Shaping a nanobody against a bAvd-like domain

The target is a bAvd-like domain-containing protein from the Parcubacteria group, possibly just one domain of it. Its site is a helical surface of aromatic and aliphatic side chains, accompanied by several charged ones.

Target sequence: MWHGYRNDFPKSSRYTLGDKIDSTFIHILECLFIASYQSKTEKLPMIRVAVRKTDVLKFFLRVAWELRALDNRKYALLSEKTDELGRMIGGWKKGLESKTPAR

Starting nanobody (VHH): QVQLVESGGGLVQPGGSLRLSCAASGFTFKDRLMSWVRQAPGEGFEWVSSILEGGITFDGDSAKGRFTTSRDDAKNTLYLQMSNLQPEDTGVYYCATLHFDGEYPFKVSWGQGTQVTVSS

The two are predicted to dock like this:
């Protein structure tokens, strides 16, 4: 549970870094949702935002691990899932950037 | 084909509780990221929470401290336990997932939603 992972943070970083990780992850999902309903020409800007937010999420996860707010197992799991999400988004971005009509 | 069916909505008084369910079929549920999203009348969509395999959850601001997201992979079911409901929680609640449609790496699929109404 993400809630349990947040409780491992140092007190001062628990309320800001944990919140940033939550909001960044949710924002990625919001971008993907919005993009699924937009026209081809408008999907790409939202997908580019999602790519950037995935990188930001990886950074926040790394900082949390270095601060010992995430143990090695949780960091590895969250990093793996963030990488999977990044590969999926990256594939969508490349498909939209080709001259082949995108879906 | 991916199907998501939400249930458990209803009318409840402020401070009340509801448990929403989402029955999933047409994909390997246990490996899939699942989410709850809601839409209040006349408003845009708000992401409530997401849950990964292994039970790791990410909560939106509206869910923190009041809502608990869980999954039962044996039953292919996503749950949202809502407590201390307030009128601003009124809306249609959807479950959603990412899946691969064969042309691009993924696509978002939605259920038809279940209505939650909080009023005295």
């Amino acid at each position: 549970m993400w809630h349990g992972y947040r409780n491992d943070f140092p007190k001062s970083s628990r309320y800001t870094l944990g919140d940033k990780i939550d909001s960044t992850f949710i924002h990625i999902l919001e971008c993907l949702f919005i993009a699924s309903y937009q026209s081809k020409t408008e999907k790409l800007p939202m997908i580019r935002v999602a790519v950037r937010k995935t990188d930001v999420l990886k950074f926040f996860l790394r900082v949390a691990w270095e601060l010992r707010a995430l143990d090695n197992r949780k960091y590895a799991l969250l990093s793996e899932k963030t990488d999977e999400l990044g590969r999926m988004i990256g594939g969508w971005k490349k498909g939209l950037e080709s001259k082949t009509p995108a879906r | 084909q991916v199907q998501l069916v939400e249930s458990g909505g209803g009318l409840v008084q402020p401070g009340g509780s509801l448990r929403l369910s989402c029955a999933a079929s047409g994909f390997t549920f246990k490996d899939r990221l699942m989410s709850w999203v809601r839409q209040a009348p006349g408003e845009g969509f708000e992401w409530v929470s997401s849950i990964l395999e292994g039970g790791i959850t990410f909560d939106g601001d509206s869910a923190k401290g009041r809502f608990t997201t869980s999954r039962d992979d044996a039953k292919n079911t996503l749950y949202l336990q809502m407590s201390n409901l307030q009128p601003e929680d009124t809306g249609v609640y959807y479950c959603a997932t990412l899946h691969f449609d064969g042309e691009y790496p993924f696509k978002v699929s939605w259920g038809q939603g279940t209505q939650v109404t909080v009023s005295s």

All structures and binding effects here are predicted by computation, and none is measured in a laboratory. Numbering is sequential along each chain and follows no antibody scheme. Each trial edits the parent sequence, meaning the best binder so far, and only a variant that ranks higher replaces it.

The first trial combines S35R, S50R and E53M. Binder Ser35 and Ser50 graze target Leu29, while binder Glu53 forms a salt bridge with target Lys81. The variant ranks lower. No reliable pose emerges, perhaps because two long, charged arginines fit poorly against a hydrophobic surface.

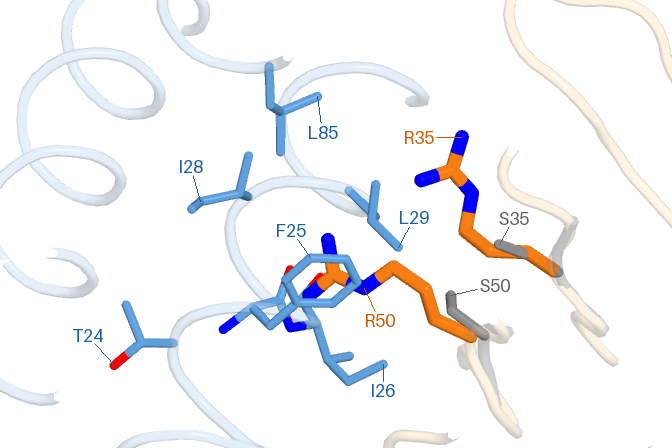
S50R and S35R are overlaid on the parent's pose near target Phe25, Ile26 and Leu29, with old side chains gray, new ones orange and target residues blue. Dashes in these pictures mark polar contacts in a single prediction; the discussion ignores those that don't recur across predictions.

Next come L33N, I56S and Y104E. The old residues rest on target Phe25, on Leu77 and Leu78, and on Trp92 and Gly95, respectively. The result is a predicted loss. The binder cannot be placed with confidence, plausibly because three hydrophobic contacts turn polar at once.

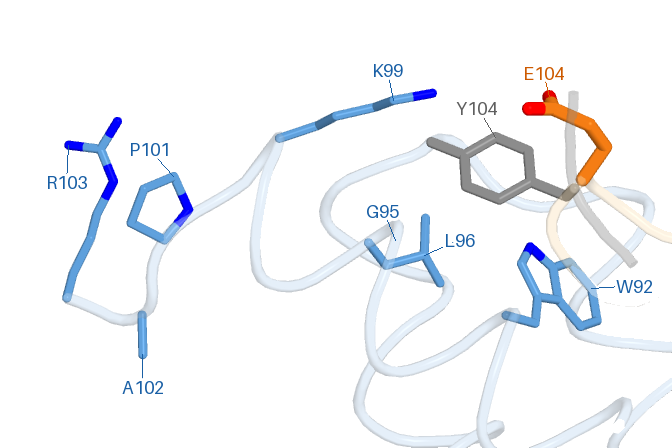
Y104E is shown with target Trp92, Gly95 and Lys99.

F106N replaces a CDR3 ring that lies against target Leu32, Met88 and Trp92. It is predicted to be harmless, ranking about level, and the parent sequence stays. The asparagine only brushes target Ser36, so the contacts do not explain why losing the ring is tolerated.

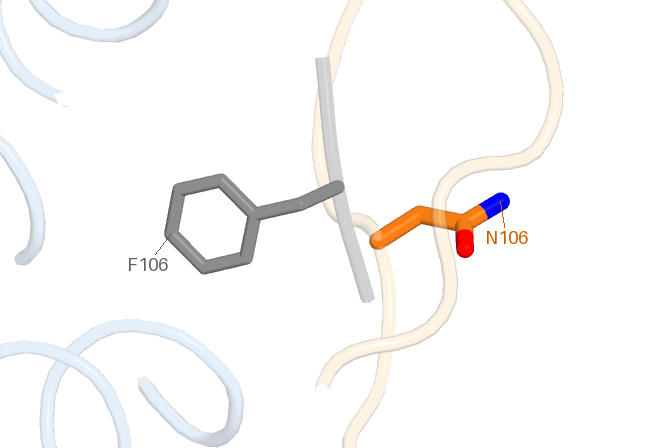
F106N is shown with the old binder overlaid on the new pose and no target residue near enough to draw.

E53W, F58I and Y104F alter the salt bridge to target Lys81, a ring against target Ile21, Phe25 and Leu78, and another against Trp92 and Gly95. Together they are predicted to diminish binding. The pose is uncertain, and the lost charge pair or the smaller side chain at binder position 58 could be responsible.

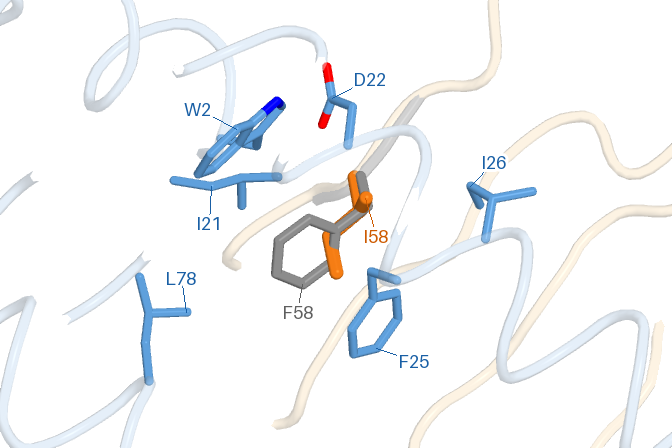
F58I is overlaid on the parent's pose beside target Ile21, Phe25 and Leu78.

G54N adds a side chain to a CDR2 position with no steady target contact. It ranks higher and is carried forward. The asparagine makes only glancing contact with target Leu77, which hardly explains the gain, though replacing a flexible glycine may steady the loop.

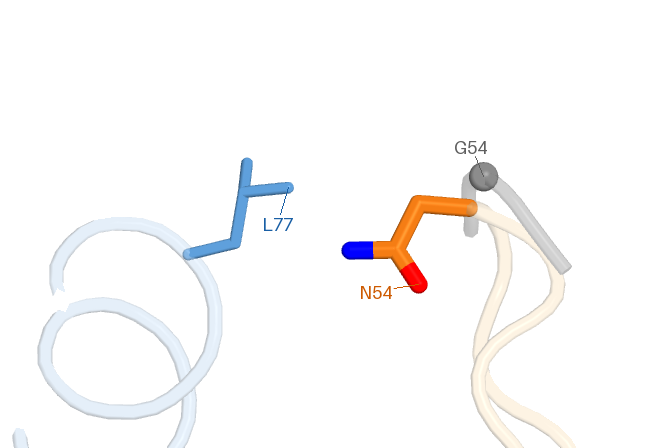
G54N appears beside target Leu77.

In CDR3, F100D, Y104N and P105E replace residues that meet target Met88, Gly95 and, lightly, Trp92. The predicted loss is large. No dependable pose remains, and trading two rings for small polar groups probably deprives this hydrophobic patch of cover.

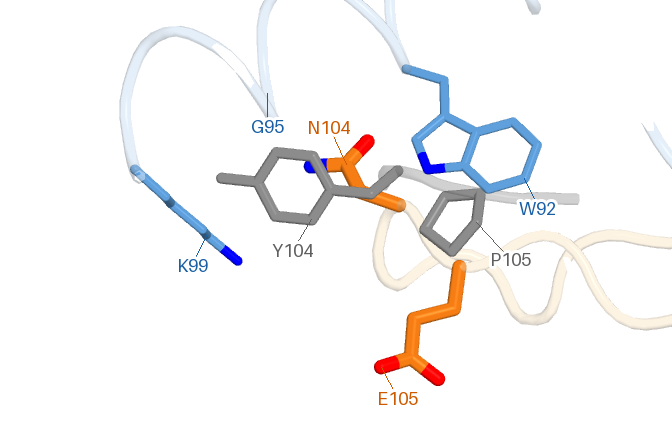
Y104N and P105E are overlaid on the parent's pose near target Trp92, Gly95 and Lys99.

E53Q, P105D and F106P follow. Binder Glu53 pairs with target Lys81 but also lies near the like charge of Glu84, the proline grazes target Trp92, and the phenylalanine presses on Leu32 and Trp92. This variant ranks far lower. Its placement is unresolved, and moving a proline may distort CDR3 just as CDR2 loses a salt bridge.

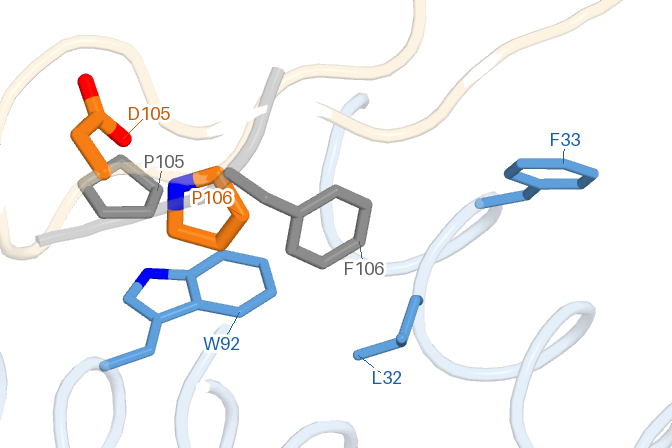
F106P and P105D are drawn with target Leu32, Phe33 and Trp92.

L98F and P105E change two residues that only skim target Leu29 and Trp92, respectively. The pair is predicted to boost binding, and both enter the parent sequence. The new ring packs against target Leu29, Phe33 and Leu85, while the glutamate still only skims Trp92. Binder Leu52 also gains target Phe25, and binder Phe100 gains target Ile89 and Trp92. Better filling of a hydrophobic space is a likely reason, although neither edit is tested alone.

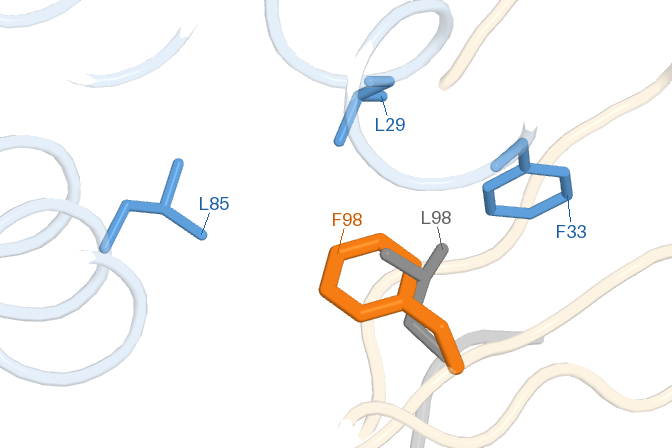
L98F is shown among target Leu29, Phe33 and Leu85.

L52V shortens a CDR2 side chain that touches target Phe25 and Lys81. It is predicted to be very harmful. Valine keeps the lysine contact but loses the ring, and binder Phe100 loses target Ile89. Leucine's extra reach appears to matter here.

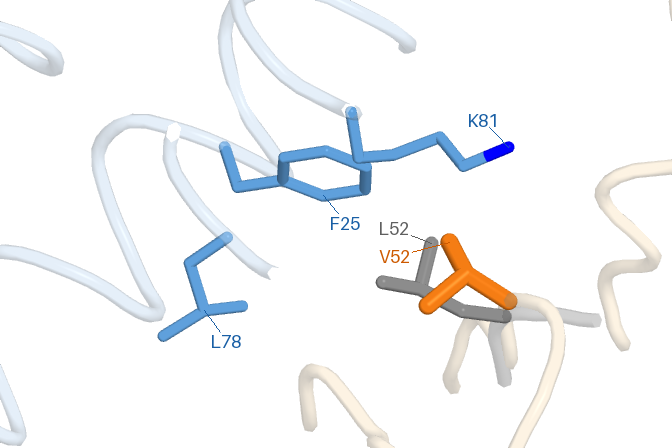
L52V appears with target Phe25, Leu78 and Lys81.

Another trial joins L33I, D59Y and E103D. The CDR1 leucine lies on target Phe25 and Leu29, the aspartate grazes target Asp22, and the glutamate has no steady partner. The outcome is a predicted gain, and all three are kept. The new residues touch the target lightly at most, but binder Phe58 and Lys64 now pack against target Asp22, and binder Tyr104 against target Met88. Removing a negative charge near Asp22 may help, though the individual effects cannot be separated.

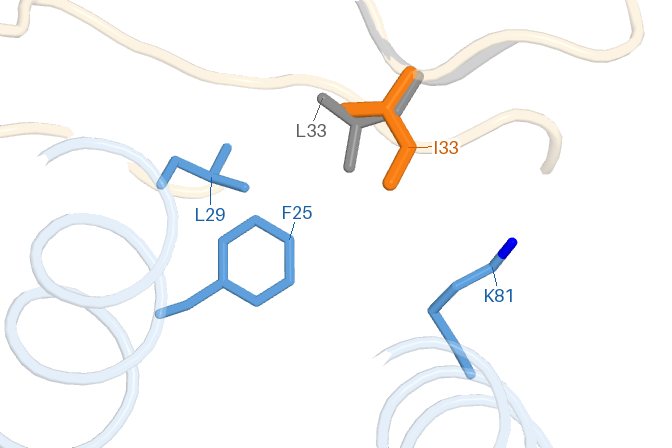
L33I is drawn with target Phe25, Leu29 and Lys81.

I56L moves the branch point of a CDR2 side chain resting on target Leu77 and Leu78. It ranks lower. Leucine retains only Leu78, and binder Phe98 loses target Phe33, suggesting that shape matters even when hydrophobicity is conserved.

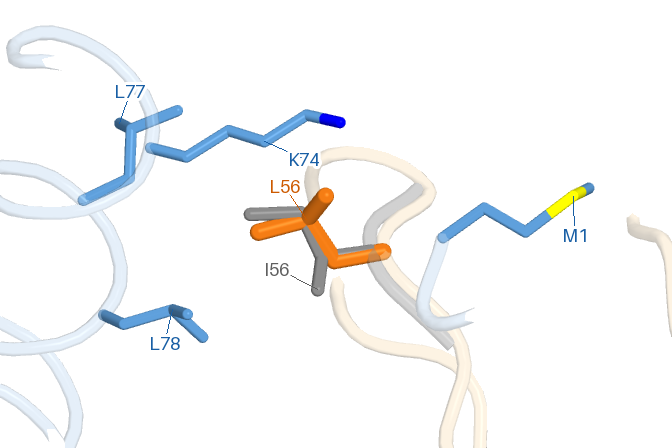
I56L is shown near target Lys74, Leu77 and Leu78.

L52E, Y59K and E105D affect, in turn, packing against target Phe25 and Lys81, faint contact with Asp22 and Ile26, and a salt bridge that the parent sequence now makes to Lys99. A large predicted loss follows. There is no trustworthy pose, possibly because a charge at binder position 52 is a poor partner for the target's ring.

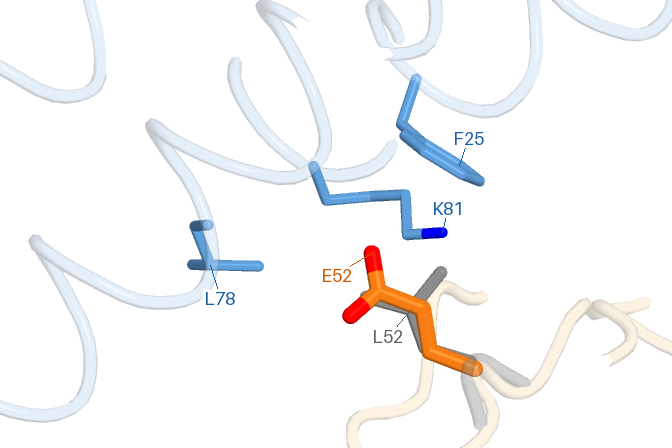
L52E is overlaid on the parent's pose beside target Phe25, Leu78 and Lys81.

T57V and F106Y change a threonine that brushes target Asp22 and a ring set among target Leu32, Phe33, Ser36 and Trp92. They are predicted to diminish binding sharply. The tyrosine lies against target Met88 and Trp92 instead. Its hydroxyl may not fit the old niche, a problem the smaller asparagine tried earlier would avoid, but the valine could also contribute.

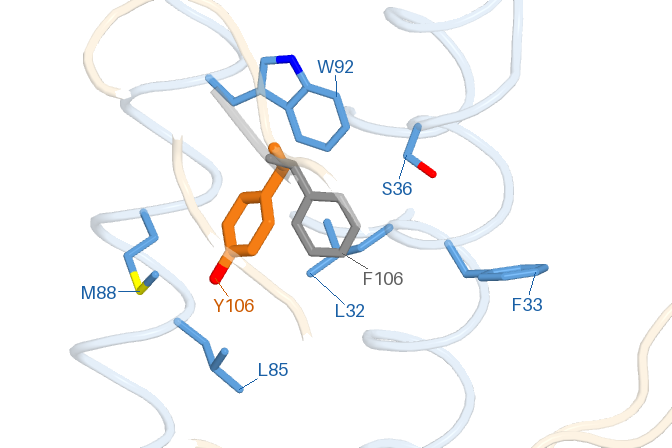
F106Y appears with target Leu32, Phe33, Ser36, Met88 and Trp92.

I56F and T97F put rings where the binder meets target Leu77 and Leu78 and, faintly, Phe33. The pair is predicted to be harmful. Binder Phe56 adds target Met1 and Lys74, but binder Phe97 has no steady contact, and binder Lys64 loses its salt bridge to target Asp22. The extra bulk may shift the wider interface.

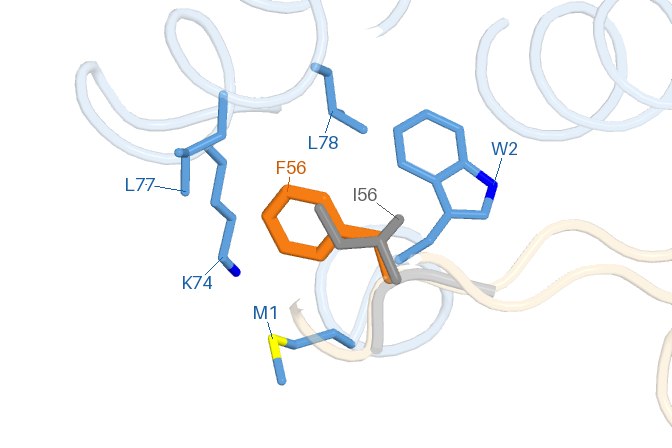
I56F is drawn with target Met1, Lys74, Leu77 and Leu78.

T97V, F98I and E105M all fall in CDR3. The old residues respectively graze target Phe33, pack against Leu29, Phe33 and Leu85, and pair with Lys99. The variant ranks far lower. Valine finds no steady partner, isoleucine reaches only target Leu29, and methionine merely skims Trp92. Thinner packing and the missing salt bridge probably both count.

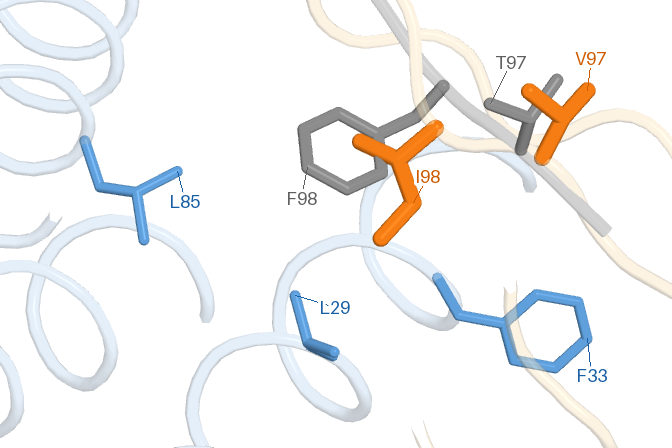
F98I and T97V are shown near target Leu29, Phe33 and Leu85.

N54Y, F98L and Y104L replace the light touch on target Leu77, the ring against Leu29, Phe33 and Leu85, and the ring against Met88 and Gly91. This brings a predicted loss. Binder Tyr54 settles onto target Leu77, but binder Leu98 meets only target Leu29 and Leu32, binder Leu104 makes scant contact, and the bridge to target Lys99 disappears. Leucines seem to cover this surface less well than rings.

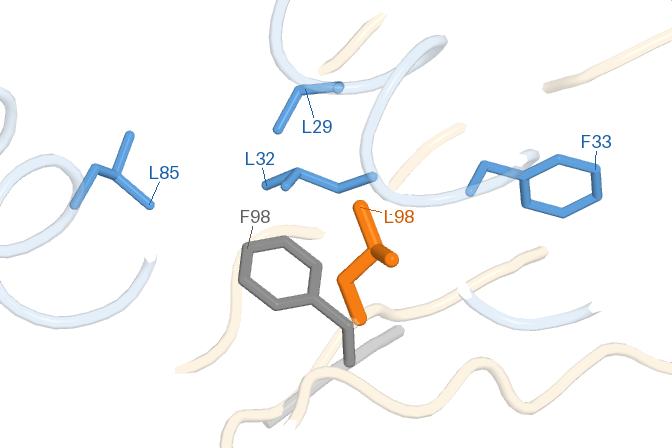
F98L appears among target Leu29, Leu32, Phe33 and Leu85.

With F58L, Y59K and A96F, the old phenylalanine lies on target Asp22, Phe25 and Ile26, the tyrosine brushes Asp22 and Ile26, and the alanine meets Phe33. The combination is predicted to be very harmful. Binder Lys59 makes a backbone hydrogen bond to target Asp22, but binder Leu58 and Lys64 no longer pack against that residue, and its salt bridge breaks. Binder Phe96 gains no new partner. Weaker contact around the aspartate, or crowding by the added ring, may be the cause.

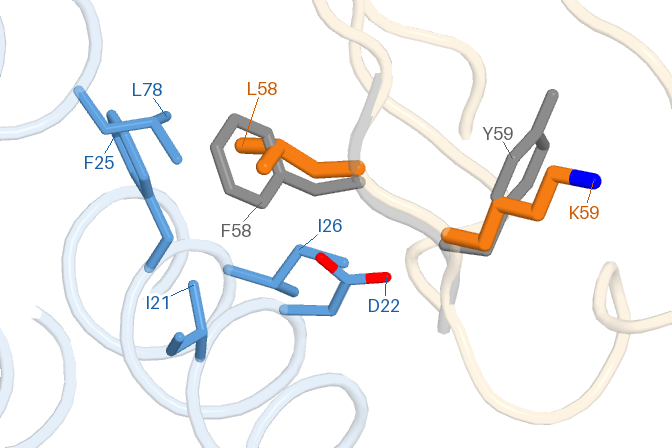
F58L and Y59K are drawn with target Asp22, Phe25 and Ile26.

L52V, Y104V and V108I change contacts with target Phe25 and Lys81, with Met88 and Gly91, and with Phe33 and Tyr37, respectively. The variant ranks far lower. Both new valines make only faint contact, the isoleucine loses target Tyr37, and the bridge to target Lys99 is gone. Since L52V alone gives a large predicted loss in an earlier parent sequence, it may explain much of this one.

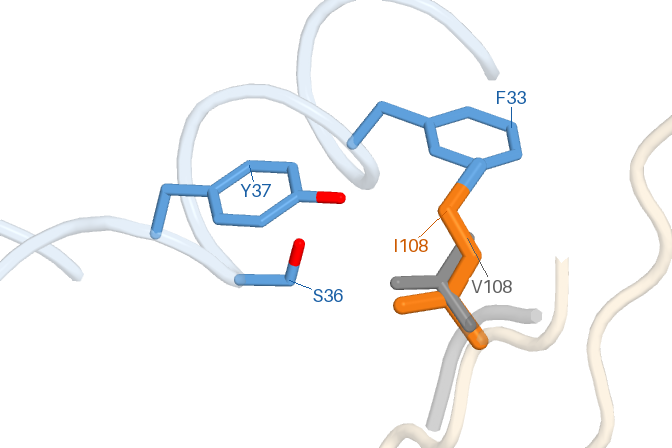
V108I is shown with target Phe33, Ser36 and Tyr37.

The best design carries L33I, G54N, D59Y, L98F, E103D and P105E. It ranks far higher than the start, and its interface is predicted with confidence.

Final sequence: QVQLVESGGGLVQPGGSLRLSCAASGFTFKDRIMSWVRQAPGEGFEWVSSILENGITFYGDSAKGRFTTSRDDAKNTLYLQMSNLQPEDTGVYYCATFHFDGDYEFKVSWGQGTQVTVSS

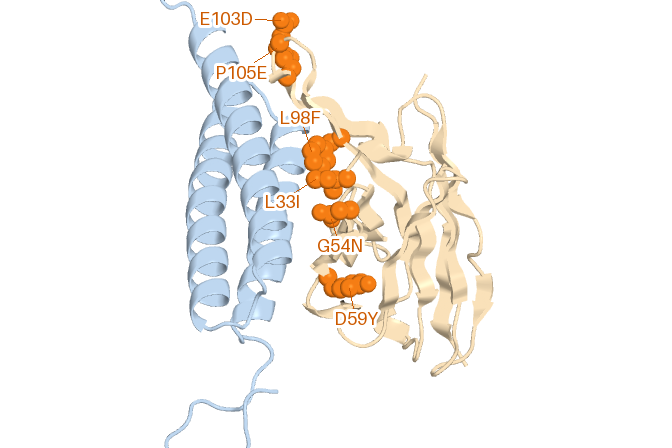
The final complex has the target in pale blue, the binder in pale orange, and side chains that differ from the start as orange spheres.

The predictions favor a binder that covers these helices with closely fitted hydrophobic side chains. In its CDR3, that means rings at Phe98, against target Leu29, Phe33 and Leu85, and at Phe100 and Tyr104, around target Met88. Binder Phe106 also packs broadly, although asparagine is tolerated there in the starting design. Binder Trp47, Ala96, Val108 and Trp110 complete the cluster around target Phe33. In CDR2, the predictions favor the reach of Leu52 and the ring of Phe58 against target Phe25, the branching of Ile56 against target Leu77 and Leu78, and asparagine over glycine at position 54.

The favored interface also pairs its charges: binder Glu53 with target Lys81, binder Lys64 with target Asp19 and Asp22, and binder Glu105 with target Lys99. Single edits argue most clearly against shortening binder Leu52 or reshaping Ile56. Combined edits suggest also avoiding charges against the hydrophobic patches, smaller side chains at binder positions 58, 98, 100 and 104, and tyrosine or proline at 106.